# An antibody Fv against a resolvase helix-turn-helix domain

An arginine near the target's C-terminus stands out in this site, flanked by aspartates from the antibody's heavy chain. The target is a resolvase HTH domain-containing protein from an uncultured Gammaproteobacteria bacterium. Every structure and binding effect here is computed, and none is measured.

Target: MDEIKQLKKQTKLMRKKRYYKSKLEPKRSKLLLMHSKGASIAEIQRWLLSERIKVNYSTVYRFIKG

Starting design: VH: QVQLQESGPGLVKPSETLSLTCTVSGGSINDDLLDWTWIRQSPGKGLEWIGHIDAEEDTTYNPSLKSRLTISIDTSKTQFSLKLSSVTAADTAIYYCVRIDLRDESTIWGQGTMVTVSS VL: DIQMTQSPSSLSASVGDRVTITCQASQDILINLNWYQQKPGKAPKLLIYDRSKLQTGVPSRFSGSGSGTDFTFTISSLQPEDIATYFCQHSQRGIWAFGGGTKVEIK

Predicted complex (target, then binder):
């Protein structure tokens, strides 16, 4: 059932977006400022890990630049 | 070497659905650090971003087009596609497919395909 | 939605001239601004990302600067091969916006 497979993919994507919003949104101003002052996406990802937030490179990229 | 090629009808009637496919050769489409993007260009509106999709099928659409727009990816065929319903003359443009590598901002563009909306 | 206002719409300059193009965002975008070059009959090419970083292979005569809402693209010494239309571009929350373009010609 391709319809069910698509619904499950949508559910997975929606849960992923809610999780990252709860972890990253409180830090949005700081993350954007770090990047504007020259921190790379990889460096911001490492800083987030030091704050006990493990997120993929693409998630950080999309939060900051996308 | 990675190449992108747009394909689809060059003429579409008003109110019908514009459908384009981008075929990717010489590289994988499974990398989630790549964005697969549609951009169009017309004399009246210049460059206009349509939307993008990644390997996890996460899509982002231009709000002005979102109600008429579907972007899909088929990783087994190394293709991604665009469907834009209910077209008008305002949708006449050159349509580009584009790969964006999030690692280094590099872009690979197709050659572009002209789509004319006319009766 | 963020709108990008680019000026001038066209300009003519001599070989060797300094060329300046501006882009204004309707809201503060920090440094999240890119510049593209499009030569006649070809797809656009990214020159500058994150306001001021040159893409690989881009000559150093191209530069970008600015902050907040006001951004500048500069060609320090215009060359004949720089005849093109230039666009600024920004993304916010995954949504892209392009400026209207600046056509650069040799007089």
């Amino acid at each position: 059932m391709d319809e069910i497979k698509q619904l499950k993919k949508q559910t997975k994507l929606m849960r992923k977006k809610r999780y990252y919003k709860s972890k990253l949104e409180p830090k949005r101003s700081k993350l954007l400022l770090m990047h504007s002052k020259g921190a790379s996406i990889a460096e911001i990802q490492r800083w987030l890990l030091s704050e006990r937030i493990k997120v993929n490179y693409s998630t950080v990229y999309r939060f900051i630049k996308g | 070497q990675v190449q992108l090629q747009e394909s689809g009808p060059g003429l579409v009637k008003p109110s019908e659905t514009l459908s384009l496919t981008c075929t990717v050769s010489g590289g994988s489409i499974n990398d989630d650090l790549l964005d697969w993007t549609w951009i169009r260009q017309s004399p009246g509106k210049g460059l206009e971003w349509i939307g993008h999709i990644d390997a996890e099928e996460d899509t982002t659409y231009n709000p002005s087009l979102k109600s008429r727009l579907t972007i899909s990816i088929d990783t087994s065929k190394t293709q991604f596609s665009l469907k834009l319903s209910s077209v008008t003359a305002a949708d006449t443009a050159i349509y580009y497919c584009v790969r964006i590598d999030l690692r280094d901002e590099s872009t690979i563009w197709g050659q572009g395909t002209m789509v004319t909306v006319s009766s | 939605d963020i709108q990008m206002t680019q000026s001038p719409s066209s300009l003519s300059a001599s070989v060797g001239d300094r060329v300046t193009i501006t882009c204004q965002a309707s809201q503060d975008i920090l440094i999240n601004l890119n510049w593209y070059q499009q030569k006649p009959g070809k797809a656009p090419k990214l020159l500058i990302y994150d306001r001021s970083k040159l893409q690989t292979g881009v000559p150093s005569r191209f530069s970008g600067s600015g902050s907040g809402t006001d951004f500048t693209f500069t060609i320090s010494s215009l060359q004949p091969e720089d005849i093109a239309t230039y666009f600024c571009q920004h993304s916010q929350r995954g949504i892209w916006a392009f400026g209207g373009g600046t056509k650069v010609e040799i007089k």

H: and L: mark the antibody's heavy and light chains, and unprefixed residues belong to the target. Numbering is sequential along each chain. Each variant is compared with its parent, the best design so far.

## The rim of the site

L:Asp50 forms a salt bridge with Lys65. What does L:D50F do?

Prediction: A large loss, with no reliable binding pose. Phenylalanine cannot pair with the lysine's charge, which probably explains it.

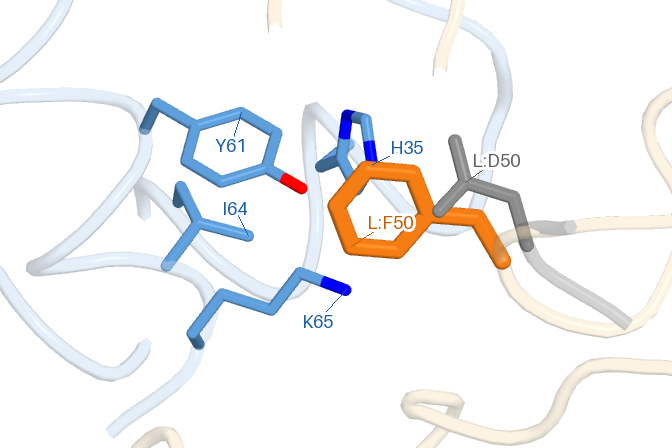
L:D50F near His35, Tyr61, Ile64 and Lys65, with the old side chain gray, the new one orange and the target's residues blue. Throughout, dashed lines are the polar contacts of just the one model drawn; a bond that most other predictions lack is treated as absent in the text.

L:Gly94 hydrogen-bonds to the terminal Gly66, backbone to backbone. How does L:G94R fare?

Prediction: Predicted affinity is lower. The arginine lies against Arg62 and Gly66, but the backbone bond is gone. Repulsion from Arg62 may also offset the contacts the heavy chain gains there.

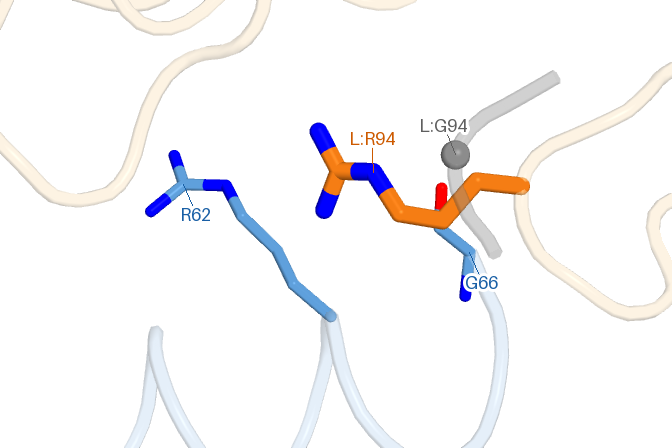
L:G94R with Arg62 and Gly66.

H:Glu56 pairs with Lys16. What follows from H:E56R?

Prediction: Predicted binding is sharply reduced, and the complex cannot be modelled confidently. Charge reversal likely turns attraction into repulsion.

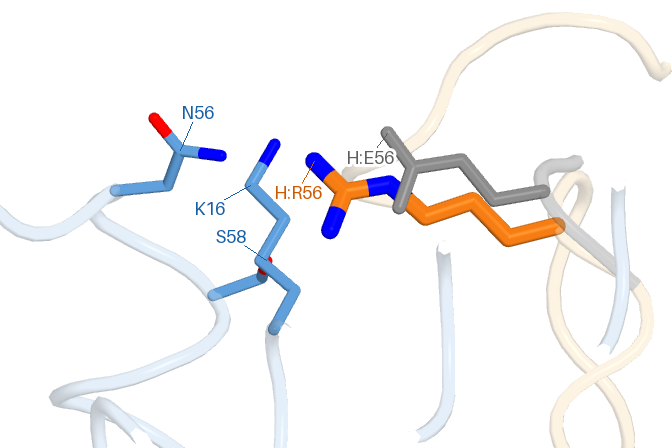
H:E56R with Lys16, Asn56 and Ser58.

L:Ile31 rests against His35 and Ser36. What is the effect of L:I31F?

Prediction: It is expected to reduce affinity greatly. No dependable pose emerges, perhaps because the ring is too bulky for this spot.

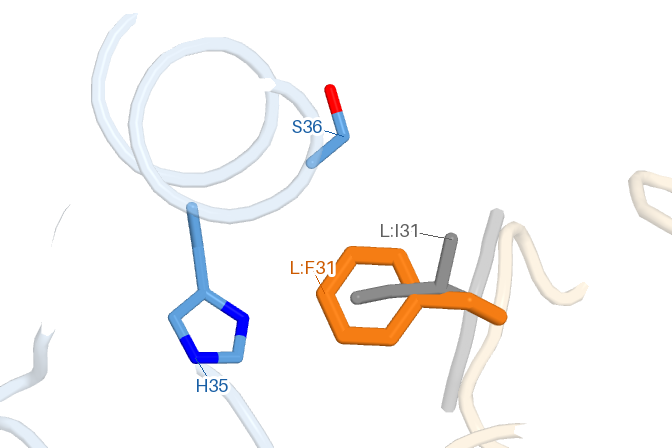
L:I31F beside His35 and Ser36.

H:Arg103 only grazes Tyr57. Does H:R103F matter?

Prediction: It is predicted to be very damaging and leaves the pose uncertain. So faint a contact does not explain the result.

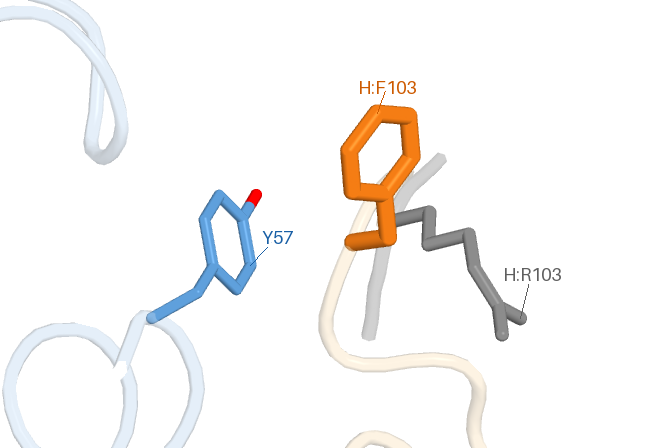
H:R103F near Tyr57, overlaid on the parent's pose.

## Around Arg62 and Lys65

H:Asp35 pairs with Arg62 and L:Asp50 with Lys65, while L:Ser91 and L:Gly94 bond to the backbone of Lys65 and Gly66, respectively. What of H:D35E + L:D50M + L:S91P + L:G94L?

Prediction: Predicted affinity is far lower, without a credible pose. Methionine removes a charge and proline a hydrogen-bond donor, but no mutation can be singled out.

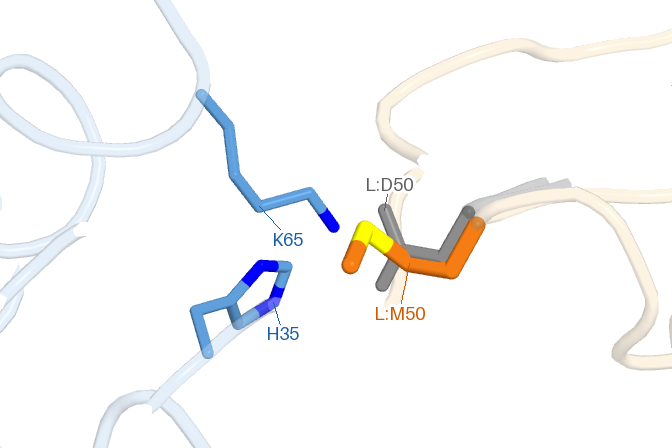
L:D50M near His35 and Lys65, overlaid on the parent's pose.

H:Leu33 sits against Tyr57 and Ser58. What does H:L33N change?

Prediction: Predicted binding is improved, and this variant becomes the parent. The asparagine only brushes Tyr57, Ser58 and Arg62, but neighboring H:Asp32 now hydrogen-bonds to Ser58 and holds Arg62 through a backbone bond and a salt bridge. The small polar residue may let the loop settle closer.

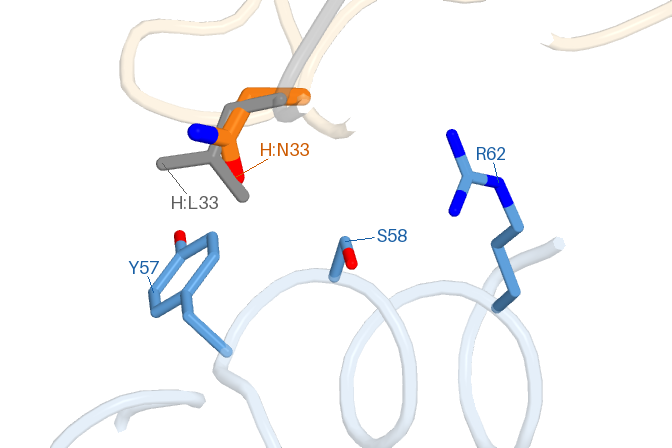
H:L33N with Tyr57, Ser58 and Arg62.

H:Asp32 engages Ser58 and Arg62, H:Glu105 meets Tyr61 and Lys65, and L:Leu30 covers Leu32 and Ser36. L:Arg93 now pairs with Glu25 beside Arg28. How does H:D32T + H:E105Q + L:L30D + L:R93M compare?

Prediction: A large predicted loss, with no trustworthy pose. Several salt-bridge partners vanish and a charge replaces a nonpolar contact, any of which could contribute.

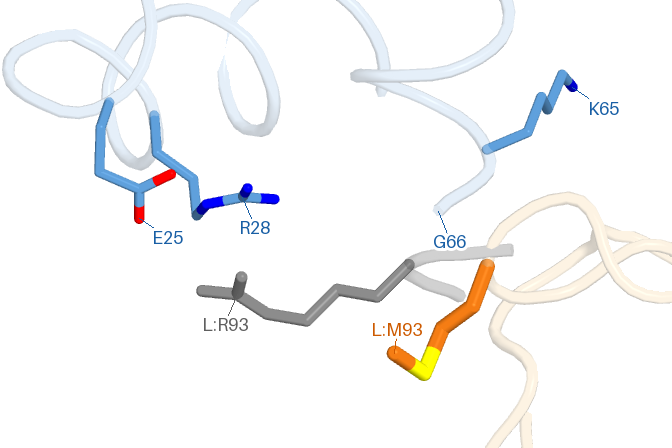
L:R93M with Glu25, Arg28, Lys65 and Gly66.

L:Ser91 hydrogen-bonds to the backbone of Lys65. What happens with L:S91K?

Prediction: It is expected to enhance affinity and is carried forward. The lysine bonds to Tyr61 and lies along Gly66, while H:Asp58 gains a salt bridge with Lys17. Its longer reach may help, as may a positive charge near the target's terminal carboxylate.

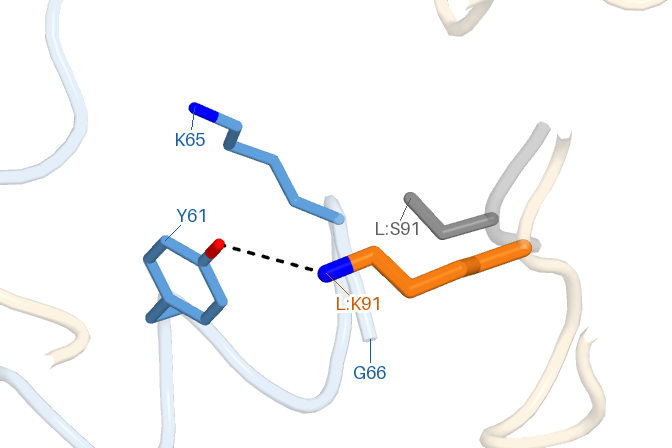
L:S91K with Tyr61, Lys65 and Gly66.

H:Asp32 holds Ser58 and Arg62, L:Leu30 meets Leu32 and Ser36, L:Asp50 pairs with Lys65, and L:Gly94 bonds to Gly66. Where does H:D32G + L:L30I + L:D50G + L:G94P lead?

Prediction: Predicted binding is much reduced, and the pose is unresolved. The glycines remove acidic groups and proline lacks a backbone NH, though their separate effects are unknown.

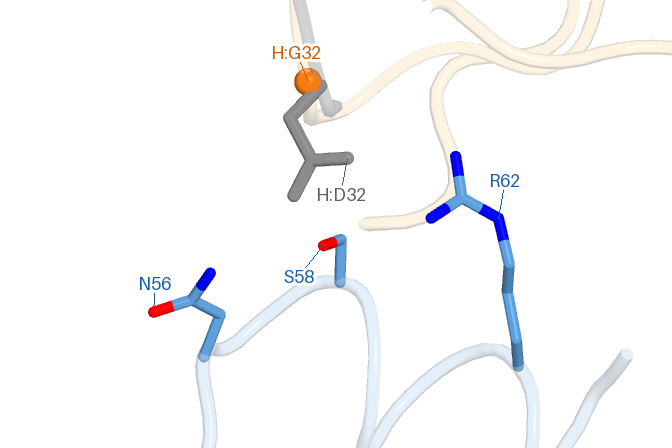
H:D32G near Asn56, Ser58 and Arg62, overlaid on the parent's pose.

## The target's N-terminal helix

H:Asp58 touches Leu13 and pairs with Lys17. What does H:D58Y bring?

Prediction: A predicted loss. Tyrosine contacts both residues but gives up the salt bridge, and distant L:Arg93 loses Glu25, although L:Ile31 regains His35. Charge seems more useful here than added surface.

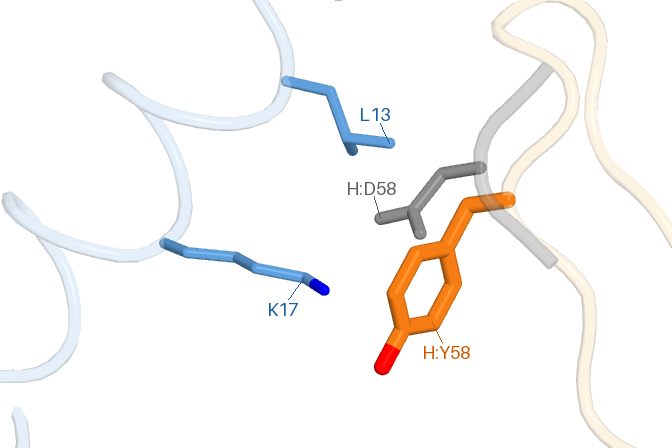
H:D58Y against Leu13 and Lys17.

In this parent, H:Glu56 pairs with Lys12 and Lys16. How does H:E56K fare?

Prediction: Predicted affinity is lower. The lysine merely skims Asn56, and H:Asp58 loses Leu13. As with arginine, a positive side chain appears to be repelled by this lysine-rich helix.

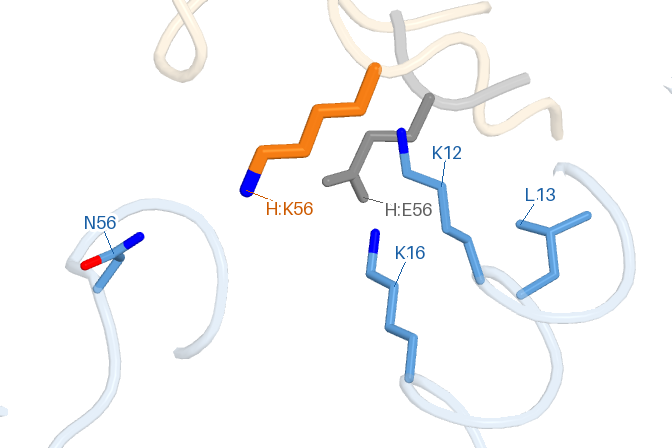
H:E56K with Lys12, Leu13, Lys16 and Asn56.

## The helix from Glu25 to Ser36

L:Leu30 lies on Leu32 and Ser36. What is the effect of L:L30V?

Prediction: It is expected to reduce affinity. Valine hardly reaches Ser36 and misses Leu32, while L:Arg93 lets go of Glu25 and its packing against Arg28. The shorter side chain probably loosens this whole edge.

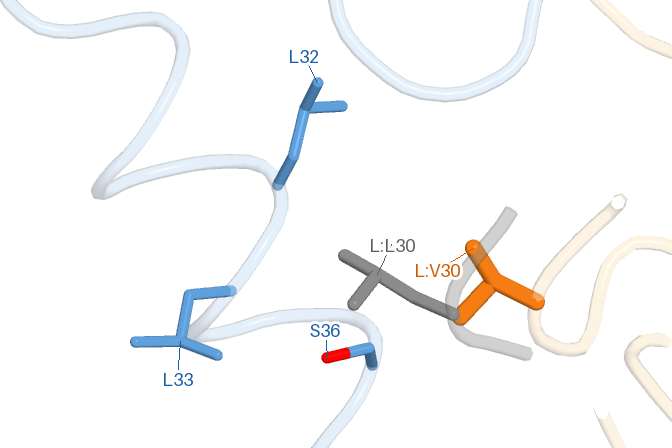
L:L30V near Leu32, Leu33 and Ser36.

L:Arg93 pairs with Glu25 and leans on Arg28 despite their like charges. What about L:R93K?

Prediction: This is predicted to be damaging. Lysine keeps only a faint contact with Gly66. Charge alone seems insufficient, and arginine's longer reach and flat guanidinium group may be what suits the site.

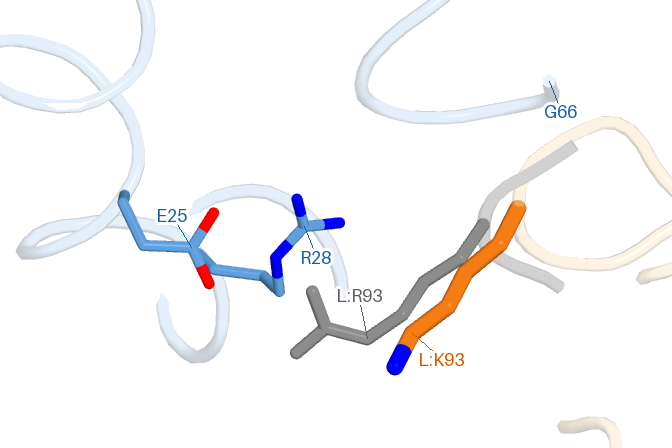
L:R93K with Glu25, Arg28 and Gly66.

## The faces around Tyr61 and His35

H:Leu102 covers Ser58, Tyr61 and Arg62 and makes a backbone bond to Tyr57. L:Leu30 meets Leu32 and Ser36, L:Asn32 grazes Ile64 and Lys65, and L:Gly94 bonds to Gly66. What does H:L102M + L:L30R + L:N32W + L:G94H do?

Prediction: Predicted binding is reduced. Methionine keeps leucine's contacts, and tryptophan covers Leu32, His35 and Ser36, bonding to His35. However, L:Arg30 misses Leu32, L:His94 finds no steady partner, H:Asp32 releases Arg62 and L:Arg93 loses Glu25. These losses may outweigh the new packing and the bonds gained to Lys65 and Gly66.

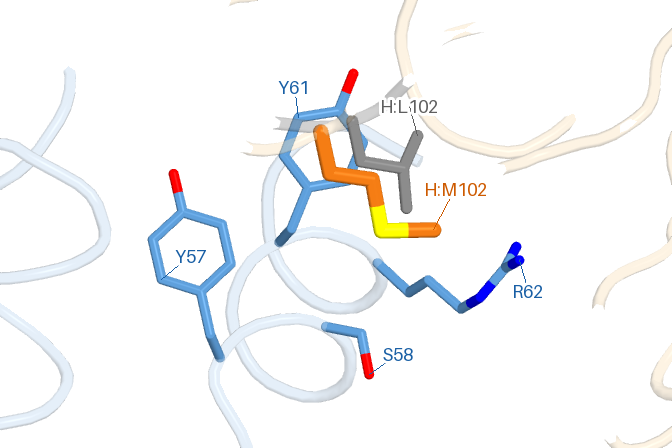
H:L102M with Tyr57, Ser58, Tyr61 and Arg62.

H:Asn33 brushes Tyr57, Ser58 and Arg62. L:Leu30 and L:Ile31 share Ser36, the leucine also reaching Leu32, and L:Lys91 meets Tyr61 and Gly66. How does H:N33S + L:L30E + L:I31V + L:K91S compare?

Prediction: Predicted affinity is much lower, with no convincing pose. Undoing L:S91K and placing a charge beside Leu32 are plausible causes, though neither is isolated here.

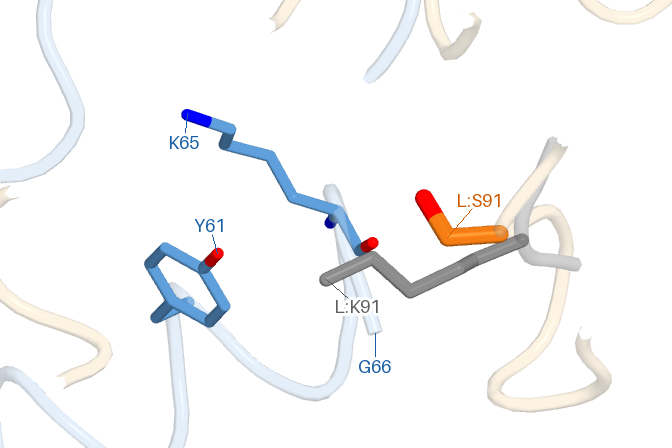
L:K91S near Tyr61, Lys65 and Gly66, overlaid on the parent's pose.

H:Glu56 pairs with Lys12 and Lys16, H:Leu102 spans Tyr57 to Arg62, L:Lys91 bonds to Tyr61, and L:Arg93 pairs with Glu25. What follows from H:E56V + H:L102W + L:K91E + L:R93D?

Prediction: A large loss, and no pose can be assigned with confidence. Removing or reversing so many charges could account for it, so the tryptophan cannot be judged separately.

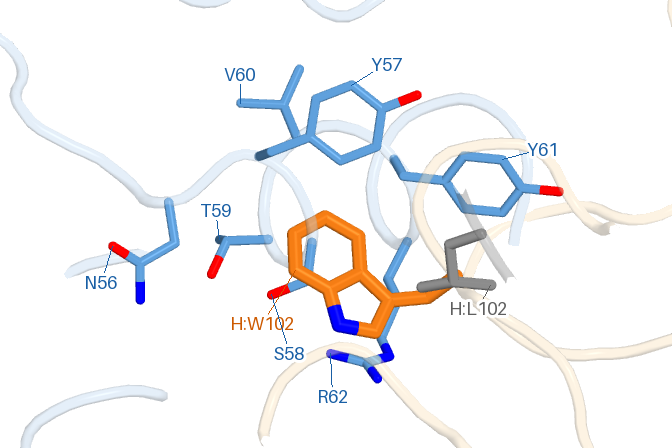
H:L102W near Tyr57, Ser58, Tyr61 and Arg62, overlaid on the parent's pose.

H:Leu102 lies on Ser58, Tyr61 and Arg62 and bonds to Tyr57. L:Asn32 grazes Ile64 and Lys65, L:Ile95 grazes Gly66, and L:Ser52 has no lasting contact. What of H:L102F + L:N32F + L:S52N + L:I95V?

Prediction: The set is predicted to be advantageous and is kept. H:Phe102 retains the packing but not the Tyr57 bond, and L:Phe32 nestles among Leu32, His35, Ser36, Ile64 and Lys65. L:Asn52 and L:Val95 make no steady contact. L:Lys91 trades Tyr61 for the Lys65 backbone, and H:Asp32 loses its salt bridge but adds a backbone bond to Ser58. Aromatic packing is a likely source of the gain, though no mutation earns the credit alone.

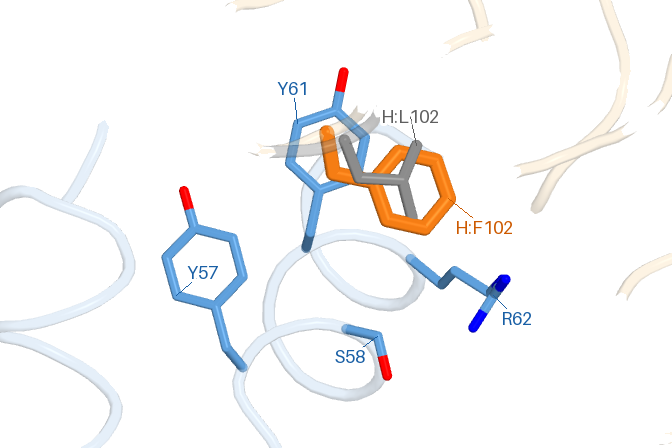
H:L102F with Tyr57, Ser58, Tyr61 and Arg62.

## The interface as a whole

The best design carries H:L33N + H:L102F + L:N32F + L:S52N + L:S91K + L:I95V. Its predicted affinity is far higher than the starting design's, and its interface is modelled with confidence.

Final design: VH: QVQLQESGPGLVKPSETLSLTCTVSGGSINDDNLDWTWIRQSPGKGLEWIGHIDAEEDTTYNPSLKSRLTISIDTSKTQFSLKLSSVTAADTAIYYCVRIDFRDESTIWGQGTMVTVSS VL: DIQMTQSPSSLSASVGDRVTITCQASQDILIFLNWYQQKPGKAPKLLIYDRNKLQTGVPSRFSGSGSGTDFTFTISSLQPEDIATYFCQHKQRGVWAFGGGTKVEIK

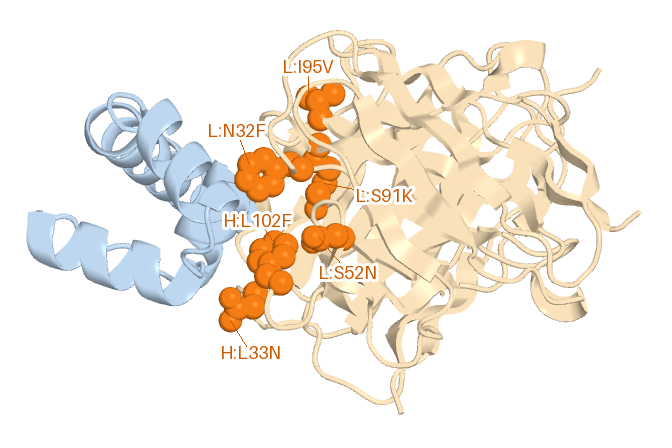
The final complex, with the target pale blue, the binder pale orange and side chains that differ from the start as orange spheres.

The predictions favor acidic side chains facing this basic target. H:Asp35 and H:Asp54 meet Arg62, L:Asp50 and H:Glu105 meet Lys65, and H:Glu56, H:Glu57 and H:Asp58 line the lysines of the N-terminal helix. Positive charge suits particular spots: arginine at L:93, facing Glu25, and lysine at L:91, by the C-terminus.

Nonpolar contact is favored from leucine at L:30 and isoleucine at L:31 and, on the evidence of a combined variant, from phenylalanines at L:32 and H:102. Asparagine at H:33 appears to let H:Asp32 reach the target, and glycine at L:94 preserves the backbone bond to Gly66.

The predictions argue against positive charge at H:56 or L:94, aromatic rings in place of L:Asp50, H:Asp58, L:Ile31 or H:Arg103, and even the conservative mutations L:L30V and L:R93K.